Recognition of a DUF86 domain-containing protein by a minibinder

A site that mixes nonpolar and charged groups poses a double problem: a partner must cover the oily surface while compensating any polar group that it deprives of water. The DUF86 domain-containing protein from Actinomycetes presented such a site, mostly helical, to a minibinder of 73 residues. All structures and changes in binding described here were computed, and none was checked by experiment.

Target sequence: MNQAGDSNQVQRTLKDILDFADEVDQYVIALGESNFHEHRPTEYVAEALLHRIGEAISRLPEDFTAAHPEVSWQKMKSMRNVVAHEYGFIDYHIVWRALSTKLPEDVAAIERILRHGDLSTPASP

Starting binder sequence: SIFIIPMLWVDASILLEEYPFDELIQILKDGRDQFRRLARETGSKDKKKDFKELAKLAEEKIKEVREVHRKAQ

Computed backbone of the complex, before any changes:
Amino acid sequence: MNQAGDSNQVQRTLKDILDFADEVDQYVIALGESNFHEHRPTEYVAEALLHRIGEAISRLPEDFTAAHPEVSWQKMKSMRNVVAHEYGFIDYHIVWRALSTKLPEDVAAIERILRHGDLSTPASP
Amino acid sequence: SIFIIPMLWVDASILLEEYPFDELIQILKDGRDQFRRLARETGSKDKKKDFKELAKLAEEKIKEVREVHRKAQ
Repeated sequence: MNQAGDSNQVQRTLKDILDFADEVDQYVIALGESNFHEHRPTEYVAEALLHRIGEAISRLPEDFTAAHPEVSWQKMKSMRNVVAHEYGFIDYHIVWRALSTKLPEDVAAIERILRHGDLSTPASP
Repeated sequence: SIFIIPMLWVDASILLEEYPFDELIQILKDGRDQFRRLARETGSKDKKKDFKELAKLAEEKIKEVREVHRKAQ
């Protein structure tokens, strides 16, 4: 297995996730909760960024995400489906709580992984 | 089913601020059951895996909500 090539791909993917999460903070969270609920374009931005985060997570090796259960990979990945919701039953107050409380926790966990350089899959240890 | 996905990410204590306990449990059970049905019915291996994982996350959230509620009694 080419561990240097796999580690580079994982590193690039993690940085993509962090960049998308930073855009959520900048373009959704920083504008405030009232704006999120009252301004449809902000909801579209949040949905697009959640989709991109979920797609980036799908590119991570399963061995890698299994080795890092401190990040809510599957929960974040599942948010891709929020953008496809056509039936009007999503509680956007709950979406706001996820973005404002859980996304920062998962971002911090990803930043710790990058800082410590543990980018290999479980098969490496 | 899809509408519970944000609830799977959010802490149970926060969900109980937004929904009464009995209602929240029923919503999560309905979503779990829908994910289980979708997993059985889909012809796609990838979608089947995703729906099984969502059903598992919903079951875990149900347990978390019950535990948080029990401790608050």

The binder's first helix lay against target M79 and its neighbors, its second against I94 and R97, and its fourth beside Q74 and K75. Each variant was made from the incumbent, the best design up to that point, and compared with it.

P6M replaced a proline in the binder's first helix that rested on target M79, I94 and V95. The modelled interface was worse than the incumbent's. Methionine touched M79, V95 and A98, while binder V10 lost its hold on I94 and R97, suggesting that the longer side chain disturbed the neighboring packing.

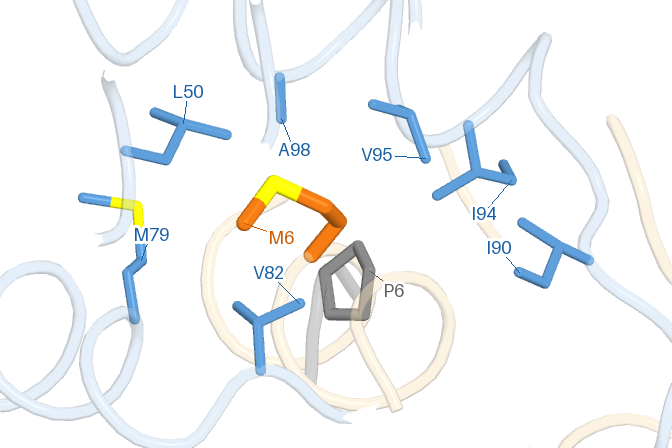
P6M near target M79, I94, V95 and A98, with the old side chain gray, the new one orange and target residues blue. Here and below, any dashes link polar atoms that lie close in one sampled model; the description keeps to bonds found in a majority of the models.

L15F put an aromatic ring in the second helix, where leucine leaned on target I94. The mutation was predicted to reduce affinity. Phenylalanine still met I94, but binder V10 and E18 no longer did, and binder E17 lost its salt bridge to target R97. The ring probably crowded a shared surface.

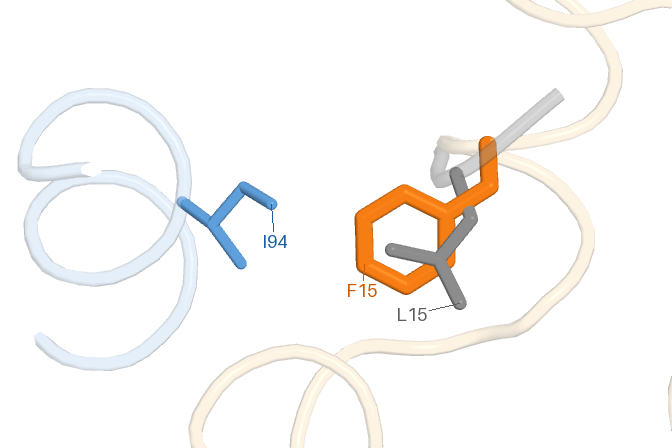
L15F beside target I94.

Y19R changed a loop tyrosine that hydrogen-bonded to target D91 and lay against I94. Binding was expected to remain about the same. Arginine gave up I94 but formed a salt bridge with D91, so one polar interaction apparently stood in for another. Tyrosine was retained.

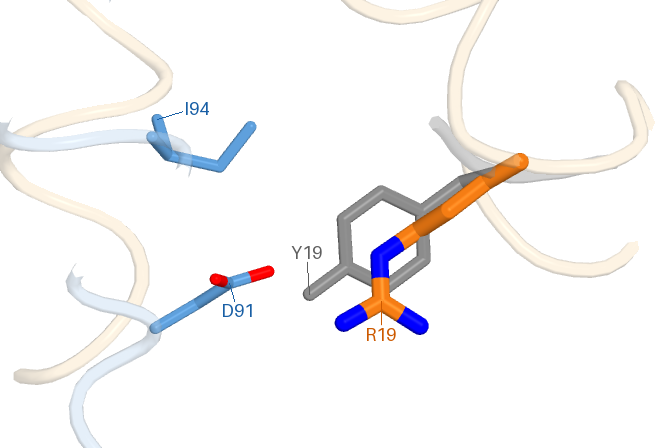
Y19R with target D91 and I94.

V10E introduced a carboxylate at a loop position nestled against target I94, R97 and A98. Predicted affinity fell sharply. The binder could not be placed reliably, leaving no new contacts to interpret. A plausible cause was the cost of stripping water from a charge held against nonpolar surface.

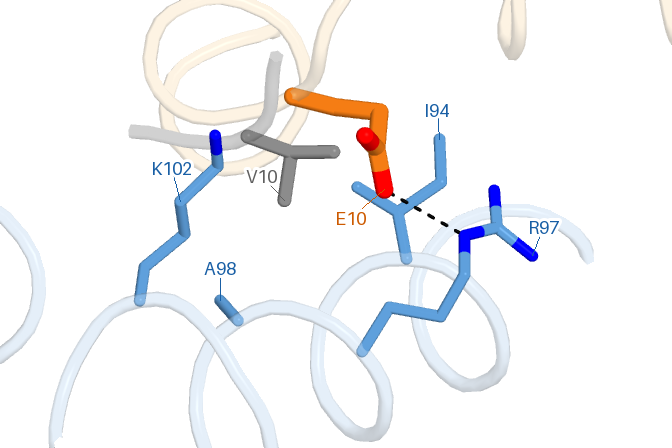
V10E with target I94, R97, A98 and K102.

Y19S put a small hydroxyl side chain in place of the tyrosine touching target D91 and I94. Its computed effect on binding was unfavorable. Serine made no lasting target contact, and binder V10 and E18 slipped off I94. Its hydroxyl presumably could not reach D91.

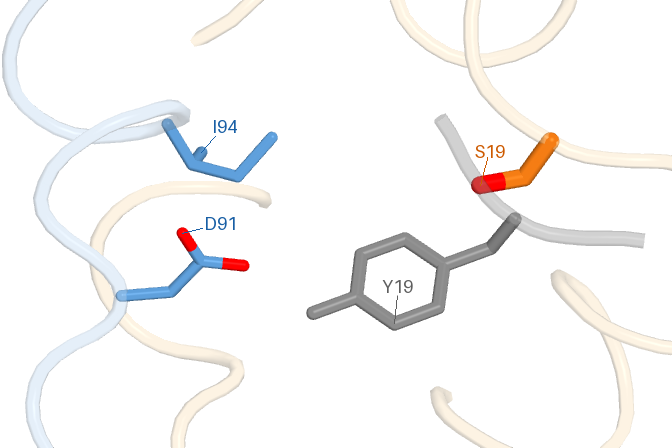
Y19S with target D91 and I94.

K49N neutralized a fourth-helix lysine paired with target E62. The modelled interface was about as good as the incumbent's, and the mutation was not kept. Asparagine found no stable partner, which suggested that the salt bridge had contributed little, as is common for ion pairs exposed to water.

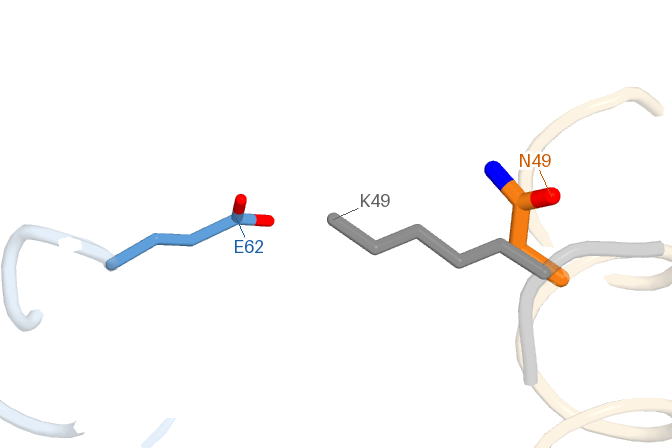
K49N with target E62.

D50E lengthened an acidic side chain in the fourth helix that only grazed target K77 and R80. It was predicted to boost affinity, and the variant became the incumbent. Glutamate brushed Q74, R80 and N81, while binder L8 gained a backbone hydrogen bond to target K75. Better reach toward R80 may have helped, although such light contacts did not settle the cause.

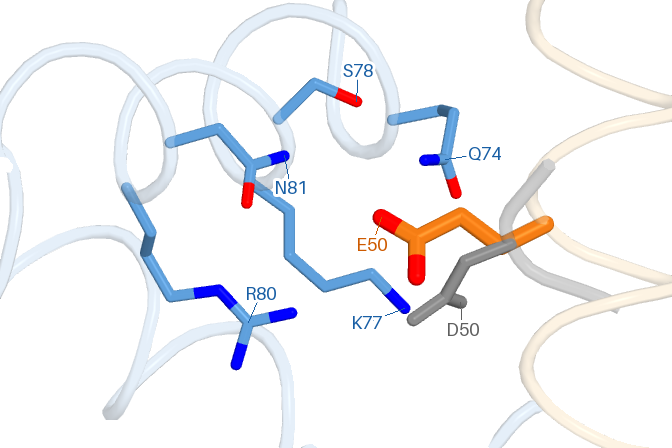
D50E among target Q74, K77, R80 and N81.

V10E was then made alongside E50, in a design whose valine rested on target R97 and A98. Binding was expected to weaken greatly. Again no dependable bound arrangement emerged, which reinforced the inference that this position tolerated a carboxylate poorly despite the nearby arginine.

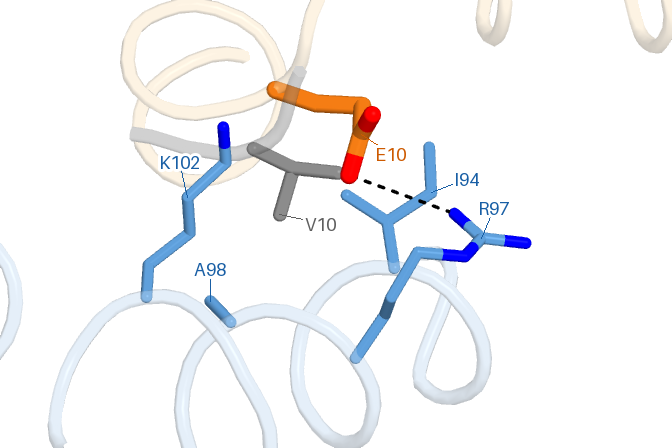
V10E near target I94, R97, A98 and K102.

Y19I substituted a branched hydrocarbon for the tyrosine that engaged target D91 and I94. Predicted affinity decreased. Isoleucine held no persistent contact, and binder I2 and I5 parted from target N81. Taken with arginine and serine, it implied that position 19 needed both length and a hydrogen-bond donor to engage D91.

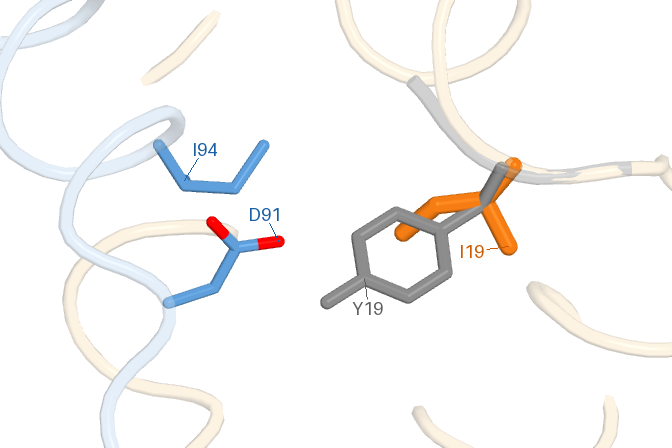
Y19I with target D91 and I94.

L8W enlarged a first-helix residue linked to target K75 by a backbone hydrogen bond. The computed effect was strongly unfavorable. Tryptophan merely skimmed K75 and S78, the hydrogen bond disappeared, and binder I2 and I5 lost contact with target N81. The indole may have shifted the helix without finding useful packing of its own.

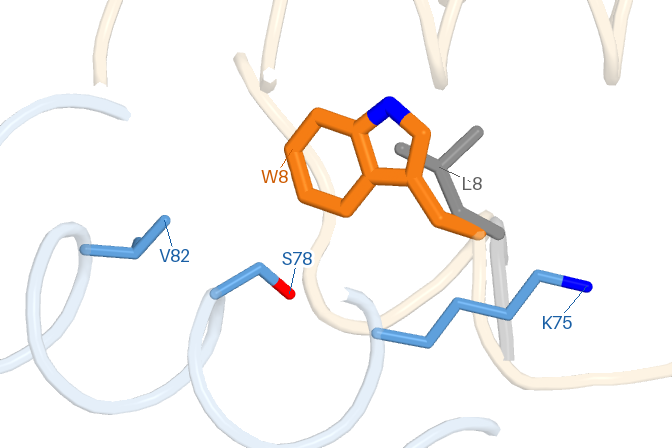
L8W near target K75, S78 and V82.

I2V trimmed one carbon from a residue near the binder's amino terminus that touched target N81 and Y87. The modelled interface roughly equalled the incumbent's. Valine preserved both contacts, so the extra carbon seemed dispensable, though isoleucine stayed.

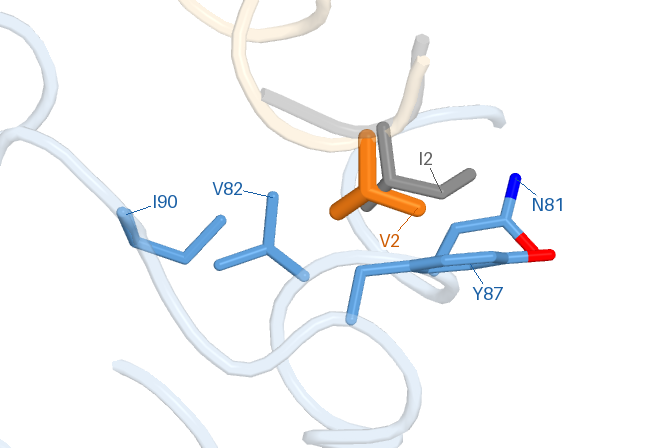
I2V with target N81, V82, Y87 and I90.

W9Y exchanged aromatic rings in the first helix, where tryptophan sat among target L50, K75, M76, M79, A98, K102 and L103 and hydrogen-bonded to D106. The mutation was predicted to raise affinity and was carried forward with D50E. Tyrosine kept the bond to D106 and all the packing except that with L50. The amino terminus also rearranged, with binder S1 gaining a backbone-to-backbone hydrogen bond to target F89. The smaller ring perhaps let the binder settle more comfortably. Binder L8 lost its bond to K75 here too, so that loss alone was unlikely to explain L8W.

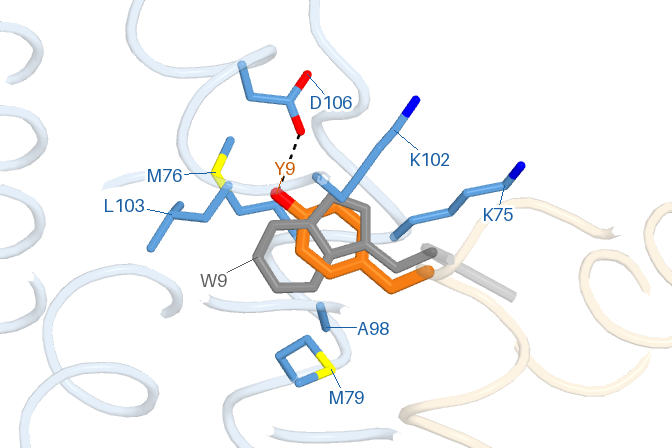
W9Y among target K75, M76, M79, A98, K102, L103 and D106.

F3N placed a small amide where a loop phenylalanine touched target N81, Y87, G88 and I90 and paired with the backbone of F89. Binding was expected to strengthen, and this variant became the incumbent. Asparagine retained all of these contacts but N81. Binder I5 and F35 now reached target Y87, and binder P6 reached V82, although binder Q34 lost a hydrogen bond to the Y87 backbone. Removing the ring probably let other side chains close around Y87.

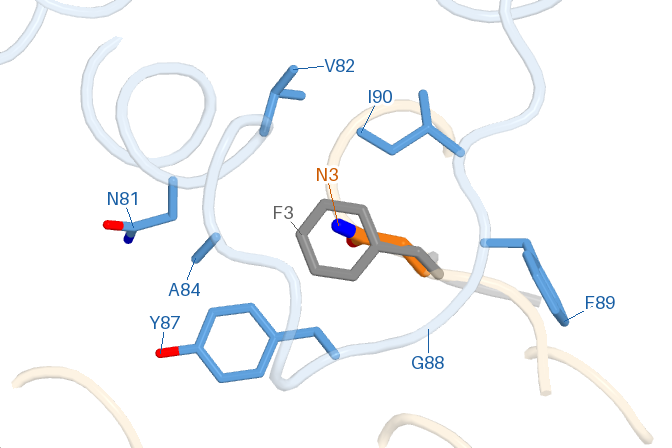
F3N beside target N81, Y87, G88, F89 and I90.

E59Q removed a charge from a fourth-helix position that had no regular contact with the target. Predicted affinity held, and the mutation was set aside. Glutamine likewise made no contact, presumably lying too far away to matter.

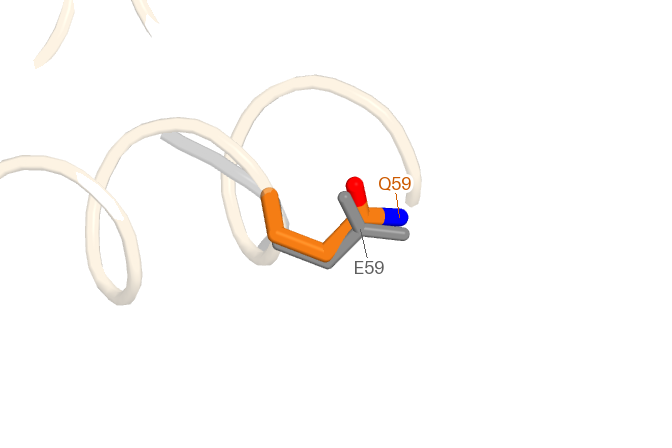
E59Q, with no target residue close enough to be drawn.

I2L moved the branch point of a side chain that by then only brushed target Y87, G88 and F89. The computed effect was essentially null, and the incumbent stood. Leucine grazed the same residues and D91, consistent with a peripheral position indifferent to exact aliphatic shape.

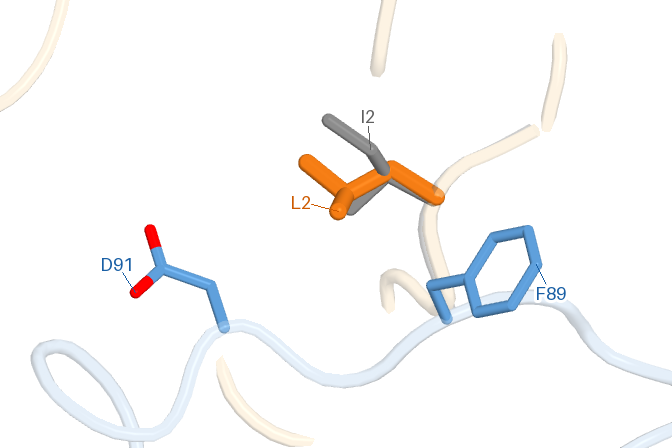
I2L near target F89 and D91.

E53D shortened a fourth-helix glutamate lying against target Q74. The modelled interface was on a par with the incumbent's, and glutamate was kept. Aspartate scarcely reached Q74, and binder E50 lost a salt bridge to target R80 that was present in the incumbent. Neither interaction appeared decisive.

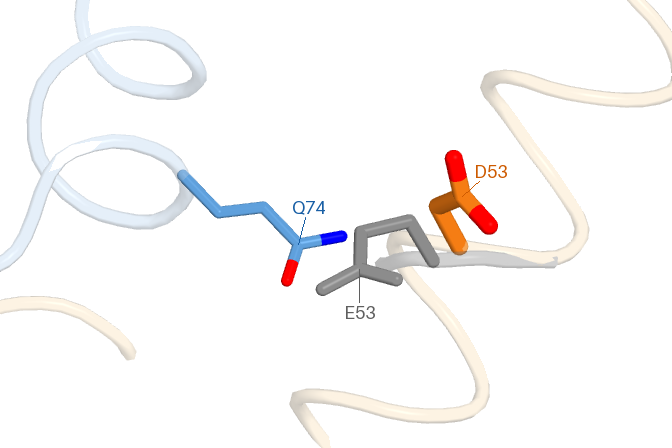
E53D beside target Q74.

The best design overall combined D50E, W9Y and F3N. It was predicted to bind far better than the starting design, and its interface was modelled with confidence.

Final binder sequence: SINIIPMLYVDASILLEEYPFDELIQILKDGRDQFRRLARETGSKDKKKEFKELAKLAEEKIKEVREVHRKAQ

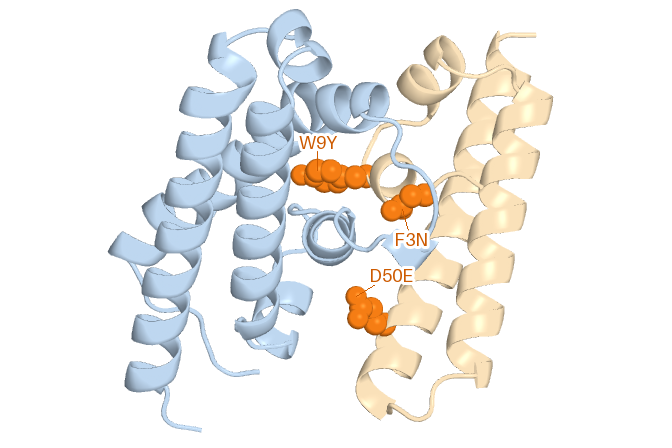
The whole final complex, with the target pale blue, the binder pale orange and the side chains that differ from the start as orange spheres.

The predictions favored an interface built around binder position 9, with an aromatic ring that packed among target M76, M79, A98 and L103 and donated a hydrogen bond to D106. Tyrosine served better there than tryptophan. Nearby, they favored modest nonpolar side chains over the target surface from I94 to A98, as supplied by binder P6, V10 and L15. Position 19 called for a long donor, tyrosine or arginine, able to reach target D91. Asparagine was preferred to phenylalanine at position 3, beside the target's Y87 loop, and glutamate to aspartate at position 50, where it engaged target R80 and N81 in the final model.

Binder positions 2, 49, 53 and 59 tolerated the mutations tried. The changes to avoid, by these predictions, were extra bulk at 6 or 15, a short or purely nonpolar side chain at 19 and, above all, tryptophan at 8 or glutamate at 10.